A tryptophan on a strand of the target, a CAP domain-containing protein from Comamonadaceae, marks one end of the site addressed by a 65-residue minibinder. The binder lays its first strand along this strand and reaches toward a neighbouring helix. All structures and changes in binding described here come from computation, and none has been measured.

Target sequence: MRETILQQINLARSSGKVCGTEILPPVPAMKWNDILFSASARHSQDMGARNYFSHTTPEGVTFSQRLAIEGYVGWAMGENIAAGQNTVSDVMAAWLTSEGHCRNIMQPLLTEVAVACVMQSGSSYGNYWTMDLGGR

Starting binder: MKKKRKNSTQVLAFRKEDDDDDDDDENSAAGIVNRILEEARREGREFDLEIEEINGVLYYVIDIF

Backbone model:
Amino acid sequence: MRETILQQINLARSSGKVCGTEILPPVPAMKWNDILFSASARHSQDMGARNYFSHTTPEGVTFSQRLAIEGYVGWAMGENIAAGQNTVSDVMAAWLTSEGHCRNIMQPLLTEVAVACVMQSGSSYGNYWTMDLGGR
Amino acid sequence: MKKKRKNSTQVLAFRKEDDDDDDDDENSAAGIVNRILEEARREGREFDLEIEEINGVLYYVIDIF
């Protein structure tokens, strides 16, 4: 999953993308980061286990605070979330057709990324995806 | 039944610089944030901008809906 989703992210970044109505130019490839993966996996697990869907936990912990807790504090940070998609291609299509999510993927100041998916039986969506992005 | 606010579709954080003289620079953190918010405003999207402190460092934190 890591290699496949990173390839799709970097295909979009190398090609340029229309996000909403704006044509965004090609940008340099992102690199995978294991600290961002730890943060994304933990958030996906928490959303499933406690059955919520938000960038902010029920206690009010923000995405930037979650990244810092894992040990990632960048010059820039970003996050995309999704729920219900079963494959990498499905979640990437959903993010790339959403203007805000697309703009995060195409953001030149974000140079590192990870994505985690956690399945939670009995939750509202079943699958929870978190993409955490950073620039240092 | 109360309705929760929608999830934002774009969340970002940028380190706030110590020197606000860089606010005139379109490539400063403040300049970048202003451009992002101008884009959202032009498209009629709601947004929140907050200042958040992380390990003693201030960040612009943006949620766009």

Each mutant is compared with the parent, the best design so far, and its swaps are kept only if it becomes the parent. Swapped residues always belong to the binder, and the residues they contact to the target.

The first mutant has isoleucine in place of Thr9, proline in place of Arg15, alanine in place of Asp18 and glycine in place of Asn27. Thr9 and Arg15 pair through the backbone with the target's His101 and Trp75, while the other two make no lasting contact. Predicted affinity is far lower, with no reliable pose. Proline lacks an amide hydrogen and may interrupt the strand pairing, although no swap is isolated.

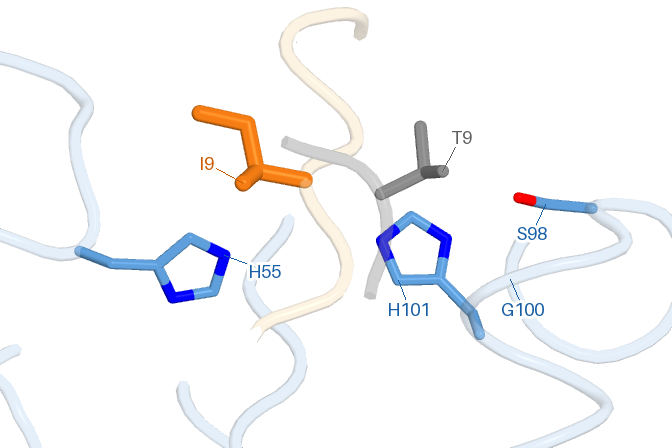
Isoleucine in place of Thr9 near the target's His55, Gly100 and His101, with the old side chain gray, the new one orange and target residues blue. In every panel, a dashed line is a polar contact in that particular model; the discussion ignores those that don't recur across predictions.

Leucine in place of Glu39 is combined with tryptophan in place of Glu52. Helical Glu39 forms a salt bridge with the target's Arg103, and Glu52, on the second strand, hydrogen-bonds to Thr62 and Ser64. The modelled interface deteriorates sharply and the binder's placement becomes uncertain. Hydrophobic groups probably suit one or both polar patches poorly.

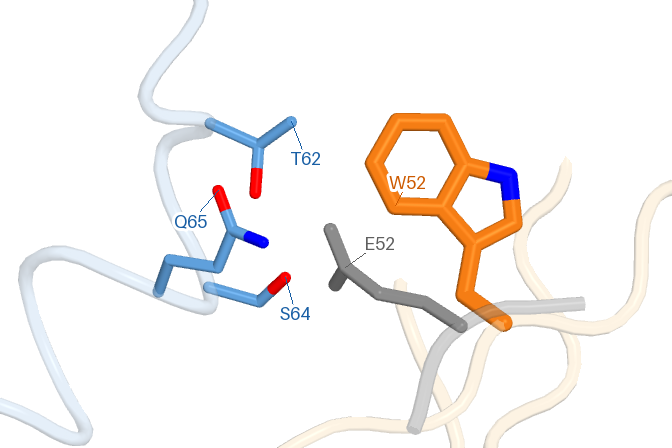
Tryptophan in place of Glu52, with the target's Thr62, Ser64 and Gln65.

Histidine in place of Phe14 alters a first-strand ring resting against the target's Ala76 and Leu109. This mutant underperforms badly in silico, yielding no credible complex. The smaller, more polar ring is presumably a poor match for these nonpolar neighbours.

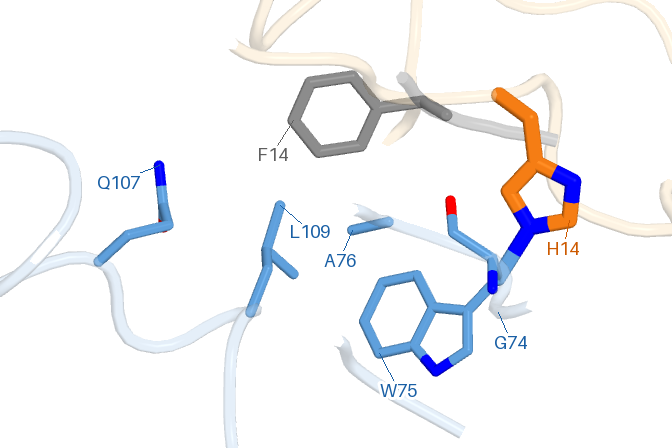
Histidine in place of Phe14, with the target's Trp75, Ala76 and Leu109.

Alanine in place of Gln10 accompanies leucine in place of Val11. The glutamine hydrogen-bonds to the target's Asn104, and the valine packs against His55, Phe63 and Glu79. Predicted affinity is lower. Ala10 cannot make the side-chain bond, Leu11 stops packing on Glu79, and the binder's Thr9 loses its pairing with His101. Either swap could have unsettled the strand.

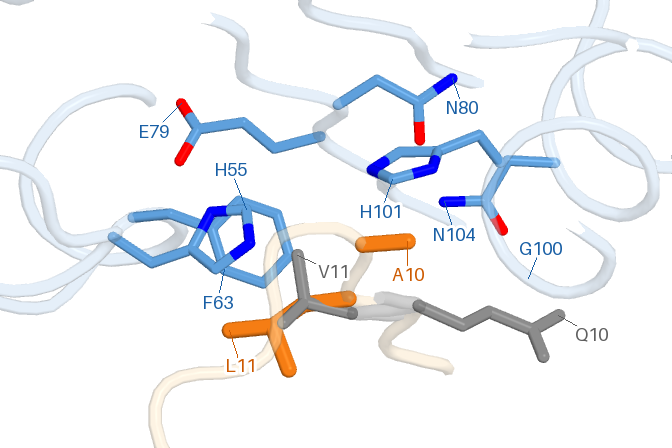
Alanine in place of Gln10 and leucine in place of Val11, with the target's His55, Phe63, Glu79 and Asn104.

Another mutant carries aspartate in place of Thr9, which lies against the target's His101. The modelled interface improves, and this design becomes the parent. Asp9 keeps the backbone pairing and adds a hydrogen bond to the backbone of Gly100. A short carboxylate is well suited to accepting bonds from exposed amides at the start of a helix, which may explain the gain.

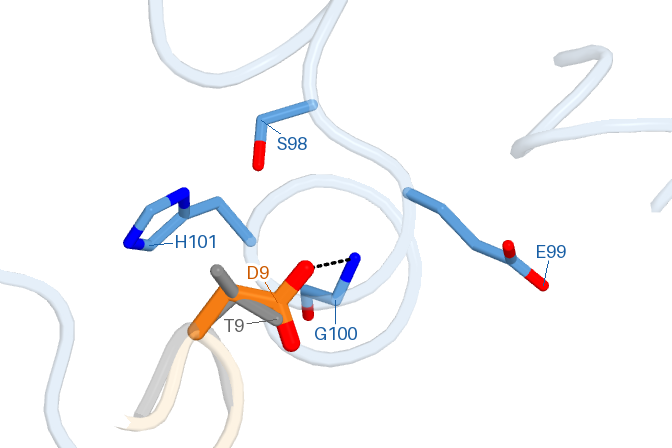
Aspartate in place of Thr9, with the target's Ser98, Gly100 and His101.

Phenylalanine in place of Tyr59 removes a hydroxyl from a third-strand residue that bonds to the backbone of the target's Gly74 and packs on Val73 and Met77. Predicted affinity is essentially unchanged. The ring retains its packing, so the lost bond seems to contribute little.

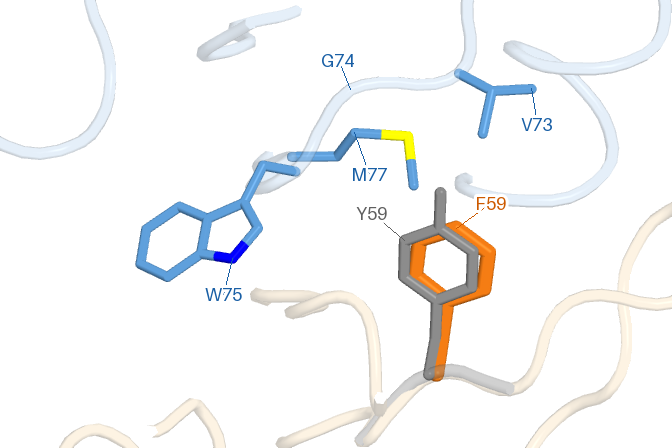
Phenylalanine in place of Tyr59, with the target's Val73, Gly74 and Met77.

Tryptophan in place of Tyr59 is then paired with asparagine in place of Glu43, a helix residue that bridges to the target's Arg103 but sits near the acidic Glu22 and Glu99. The mutant outperforms in silico and takes over as parent. Trp59 covers Trp75, Ala76 and Met77, the binder's Phe14 and Ile32 also meet Trp75, and Asn43 hydrogen-bonds to Glu99. Broader packing and relief of repulsion are both plausible causes.

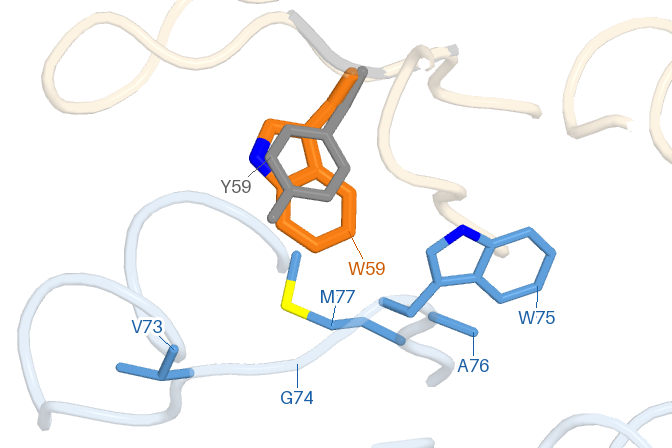
Tryptophan in place of Tyr59, with the target's Trp75, Ala76 and Met77.

With proline in place of Asn43, the swap falls on the helix residue now bonded to the target's Glu99. The modelled interface deteriorates. Pro43 makes no persistent contact, and the binder's Arg45 stops packing on Glu99, although its Arg42 gains a salt bridge there. Proline may distort the helix besides removing the bond.

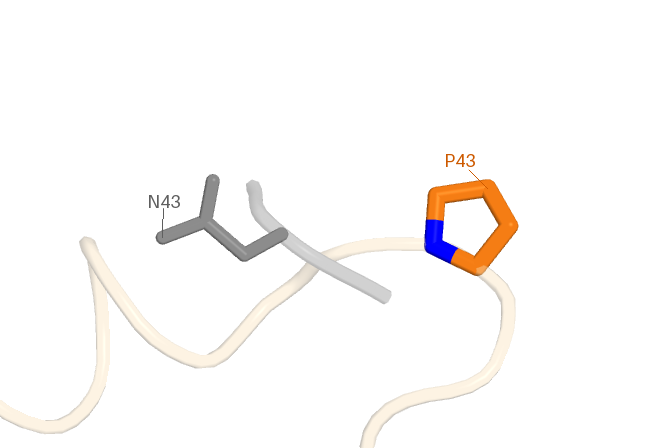
Proline in place of Asn43, with the old binder laid onto the new pose and no target residue near enough to draw.

Asparagine in place of Gln10 shortens a side chain that touches the target's Gly100 and Arg103 and bonds to Asn104. Predicted affinity is much lower. Asn10 retains only Gly100, suggesting that reach matters even when the amide group is preserved.

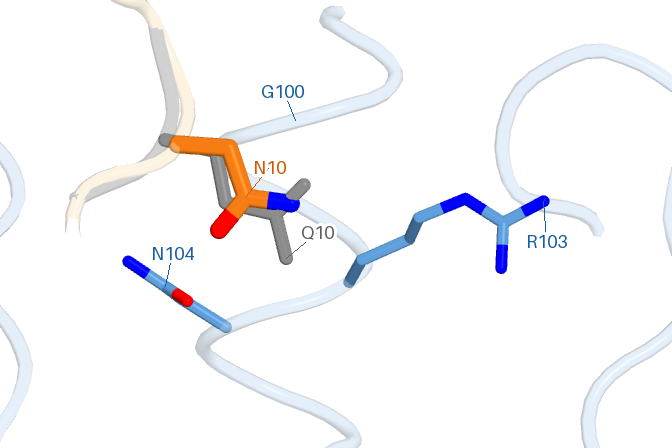
Asparagine in place of Gln10, with the target's Gly100, Arg103 and Asn104.

Leucine in place of Arg45 changes a loop residue that forms a salt bridge with the target's Glu99 while lying near Arg103. The result underperforms in silico. Leu45 only grazes Glu99, and the binder's Asp9 loses its bond to Gly100. The bridge apparently outweighs any repulsion between the arginines.

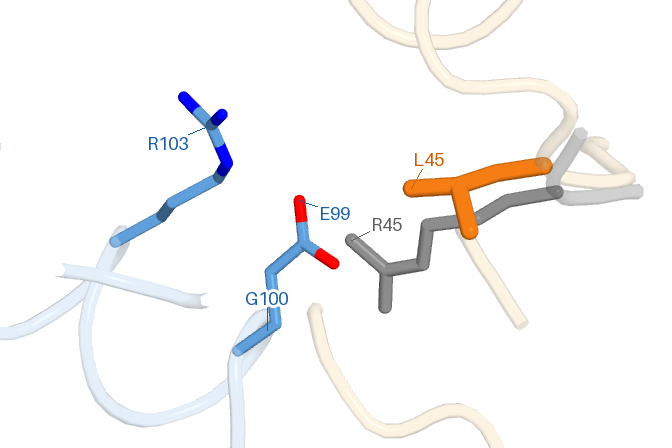
Leucine in place of Arg45, with the target's Glu99, Gly100 and Arg103.

Glutamine in place of Glu39 neutralizes a residue attracted to the target's Arg103 and repelled by Glu22. The modelled interface holds steady. Gln39 still lies against Arg103, and the lost attraction and repulsion may roughly cancel.

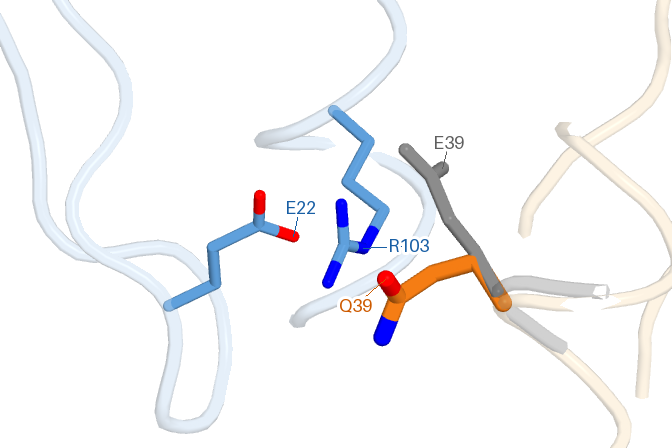
Glutamine in place of Glu39, with the target's Glu22 and Arg103.

The next mutant has tyrosine in place of Phe14, histidine in place of Arg15, leucine in place of Ile32 and proline in place of Arg45. The first three old residues all contact the target's Trp75, and Arg45 bridges to Glu99. Predicted affinity is far lower, and no dependable pose emerges. Losing the bridge and disturbing the nonpolar cluster could both contribute.

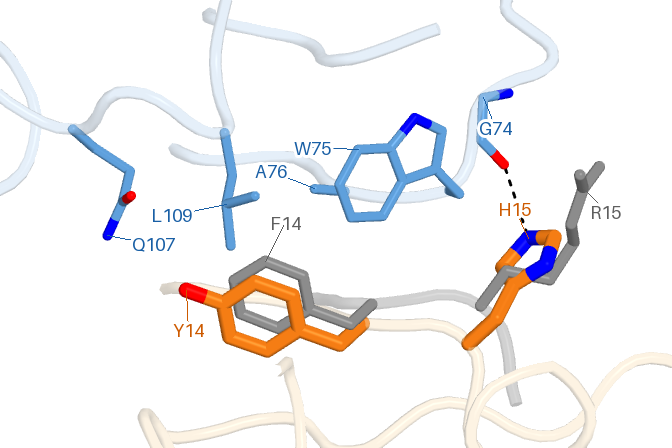
Tyrosine in place of Phe14 and histidine in place of Arg15, with the target's Trp75, Ala76 and Leu109.

Glutamine in place of Glu39, beside the target's Arg103, recurs with isoleucine in place of Asn7, proline in place of Ser8 and tyrosine in place of Phe65. Loop residues Asn7 and Ser8 form backbone-mediated bonds with Phe53 and His55, and Phe65 has no regular partner. The modelled interface improves, making this the parent. Ile7 packs on Phe53, Pro8 packs on His55 while keeping the bond, Gln39 hydrogen-bonds to Arg103, and Tyr65 remains uninvolved. Since Gln39 alone was neutral, the loop packing is a likely but unproven source of the gain.

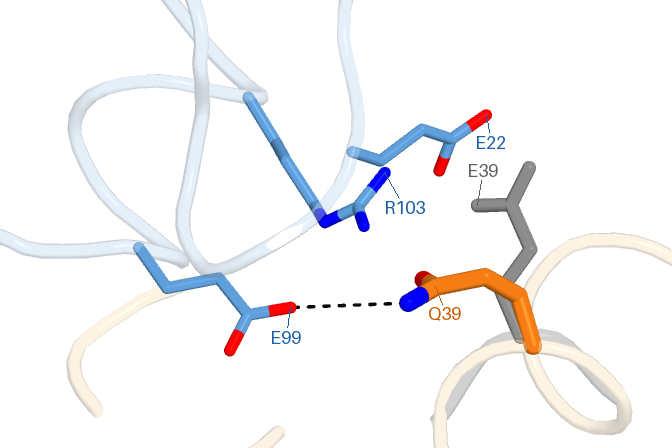
Glutamine in place of Glu39, with the target's Glu22, Glu99 and Arg103.

Glutamate in place of Gln10 puts a charge on the residue bonded to the target's Asn104. The mutant performs like its parent in silico. Glu10 loses that bond but packs on Gly100 and Arg103. Given the results with alanine and asparagine, length appears to matter more than this particular bond.

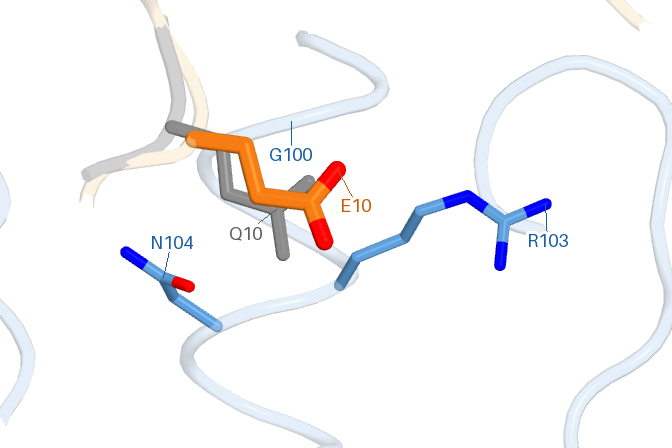
Glutamate in place of Gln10, with the target's Gly100, Arg103 and Asn104.

A further mutant has glutamate in place of Asp9, tyrosine in place of Ala13, glutamate in place of Phe14 and tyrosine in place of Arg45. The old residues engage, respectively, the target's Ser98, Gly100 and His101; Met77; the Trp75 patch; and Glu99. The modelled interface deteriorates severely, leaving no trustworthy pose. A charge at nonpolar position 14 is one suspect among several.

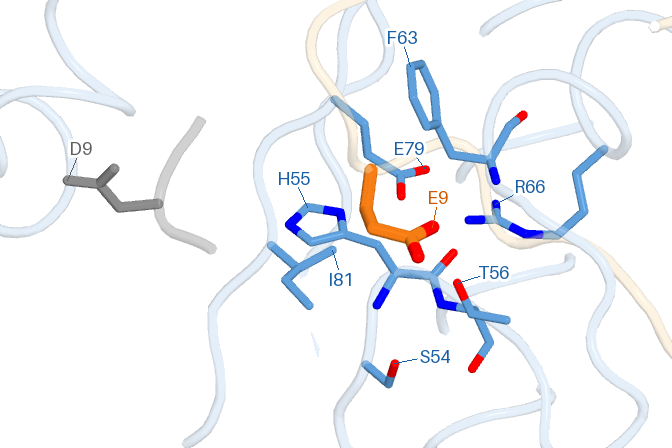
Glutamate in place of Asp9, with the mutant laid onto the earlier pose near the target's His55, Phe63 and Arg66.

Isoleucine in place of Ala13 comes with aspartate in place of Glu26, glutamate in place of Asn43 and tyrosine in place of Trp59. Ala13 pairs with the target's Met77, Glu26 has no stable contact, Asn43 bonds to Glu99, and Trp59 spans Trp75 to Met77. Predicted affinity is lower. Ile13 additionally reaches Phe63 and Ser64, but Glu43 again faces acidic neighbours and Tyr59 touches only Met77. Undoing the earlier pair of swaps may account for the decline.

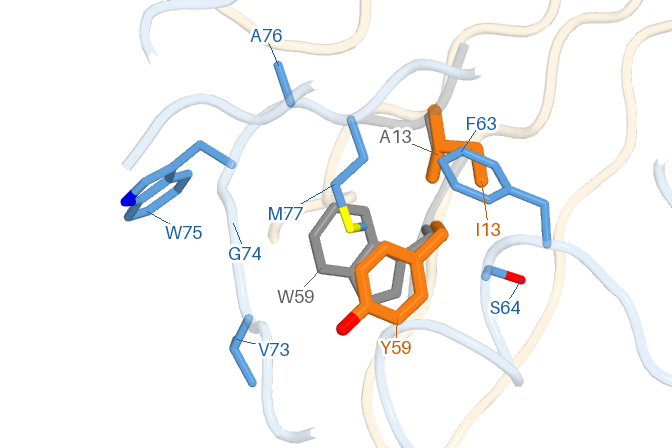
Isoleucine in place of Ala13 and tyrosine in place of Trp59, with the target's Phe63, Trp75 and Met77.

Lysine in place of Arg15, which pairs with and packs on the target's Trp75, is tried with serine in place of Ala29, a helix residue without steady contacts. Predicted affinity stays level. Lys15 preserves both interactions, and Ser29 adds none.

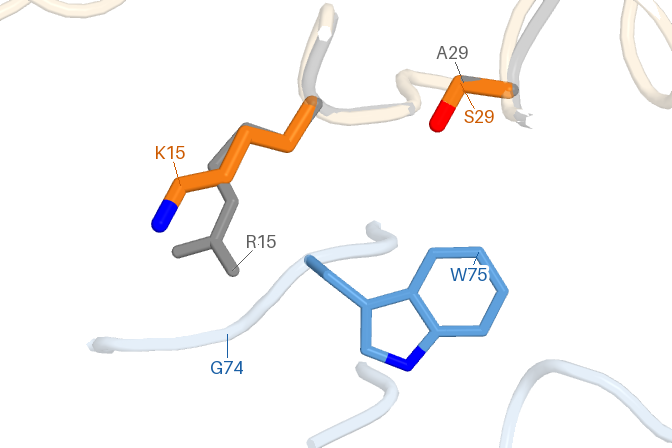
Lysine in place of Arg15 and serine in place of Ala29, with the target's Gly74 and Trp75.

Lysine in place of Arg15 is also tested alone, against the same Trp75. The modelled interface neither improves nor deteriorates. The contacts persist, probably because either long side chain can lie along the ring while the backbone does the pairing.

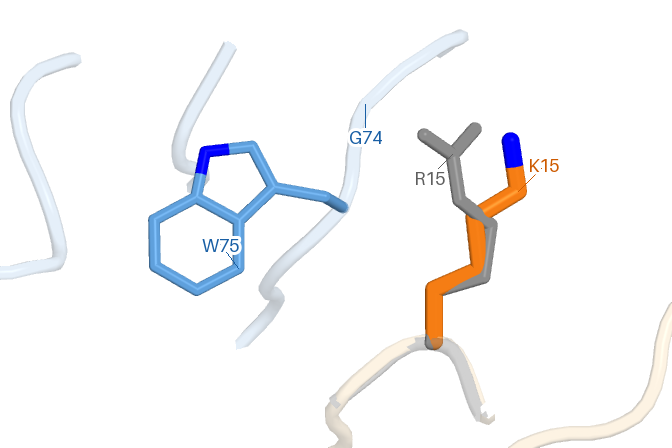
Lysine in place of Arg15, with the target's Gly74 and Trp75.

The best design is therefore the standing parent, whose predicted affinity is far higher than at the start and whose interface is confidently modelled. It carries Ile7, Pro8, Asp9, Gln39, Asn43, Trp59 and Tyr65.

Final binder: MKKKRKIPDQVLAFRKEDDDDDDDDENSAAGIVNRILEQARRNGREFDLEIEEINGVLWYVIDIY

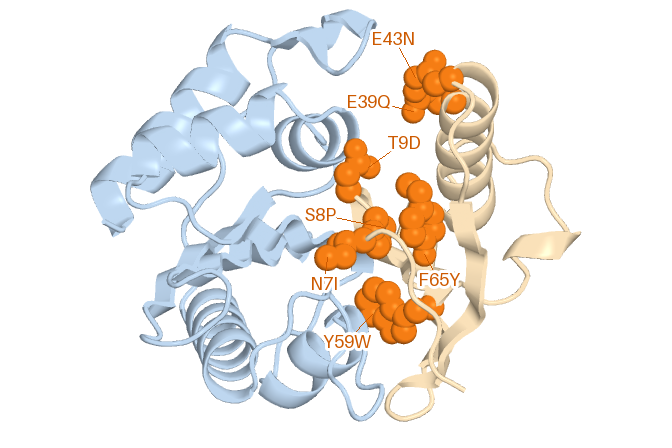
The final complex, with the target pale blue, the binder pale orange and side chains that differ from the start as orange spheres.

For this target, the predictions favor an unbroken strand at binder positions 9 to 15, paired with the target's His101, Glu79, Met77 and Trp75. That strand wants aspartate at 9, the reach of glutamine or glutamate at 10, and phenylalanine at 14, while arginine or lysine serves at 15. The binder's Arg45 should face the target's Glu99. Less certainly, because they arrived in combination, the predictions favor tryptophan at 59, a neutral amide at 43 and nonpolar residues at 7 and 8. They argue against shortening position 10, making 14 polar, removing the charge at 45, placing hydrophobic residues at 39 and 52 together, or putting proline in the paired strand or the helix.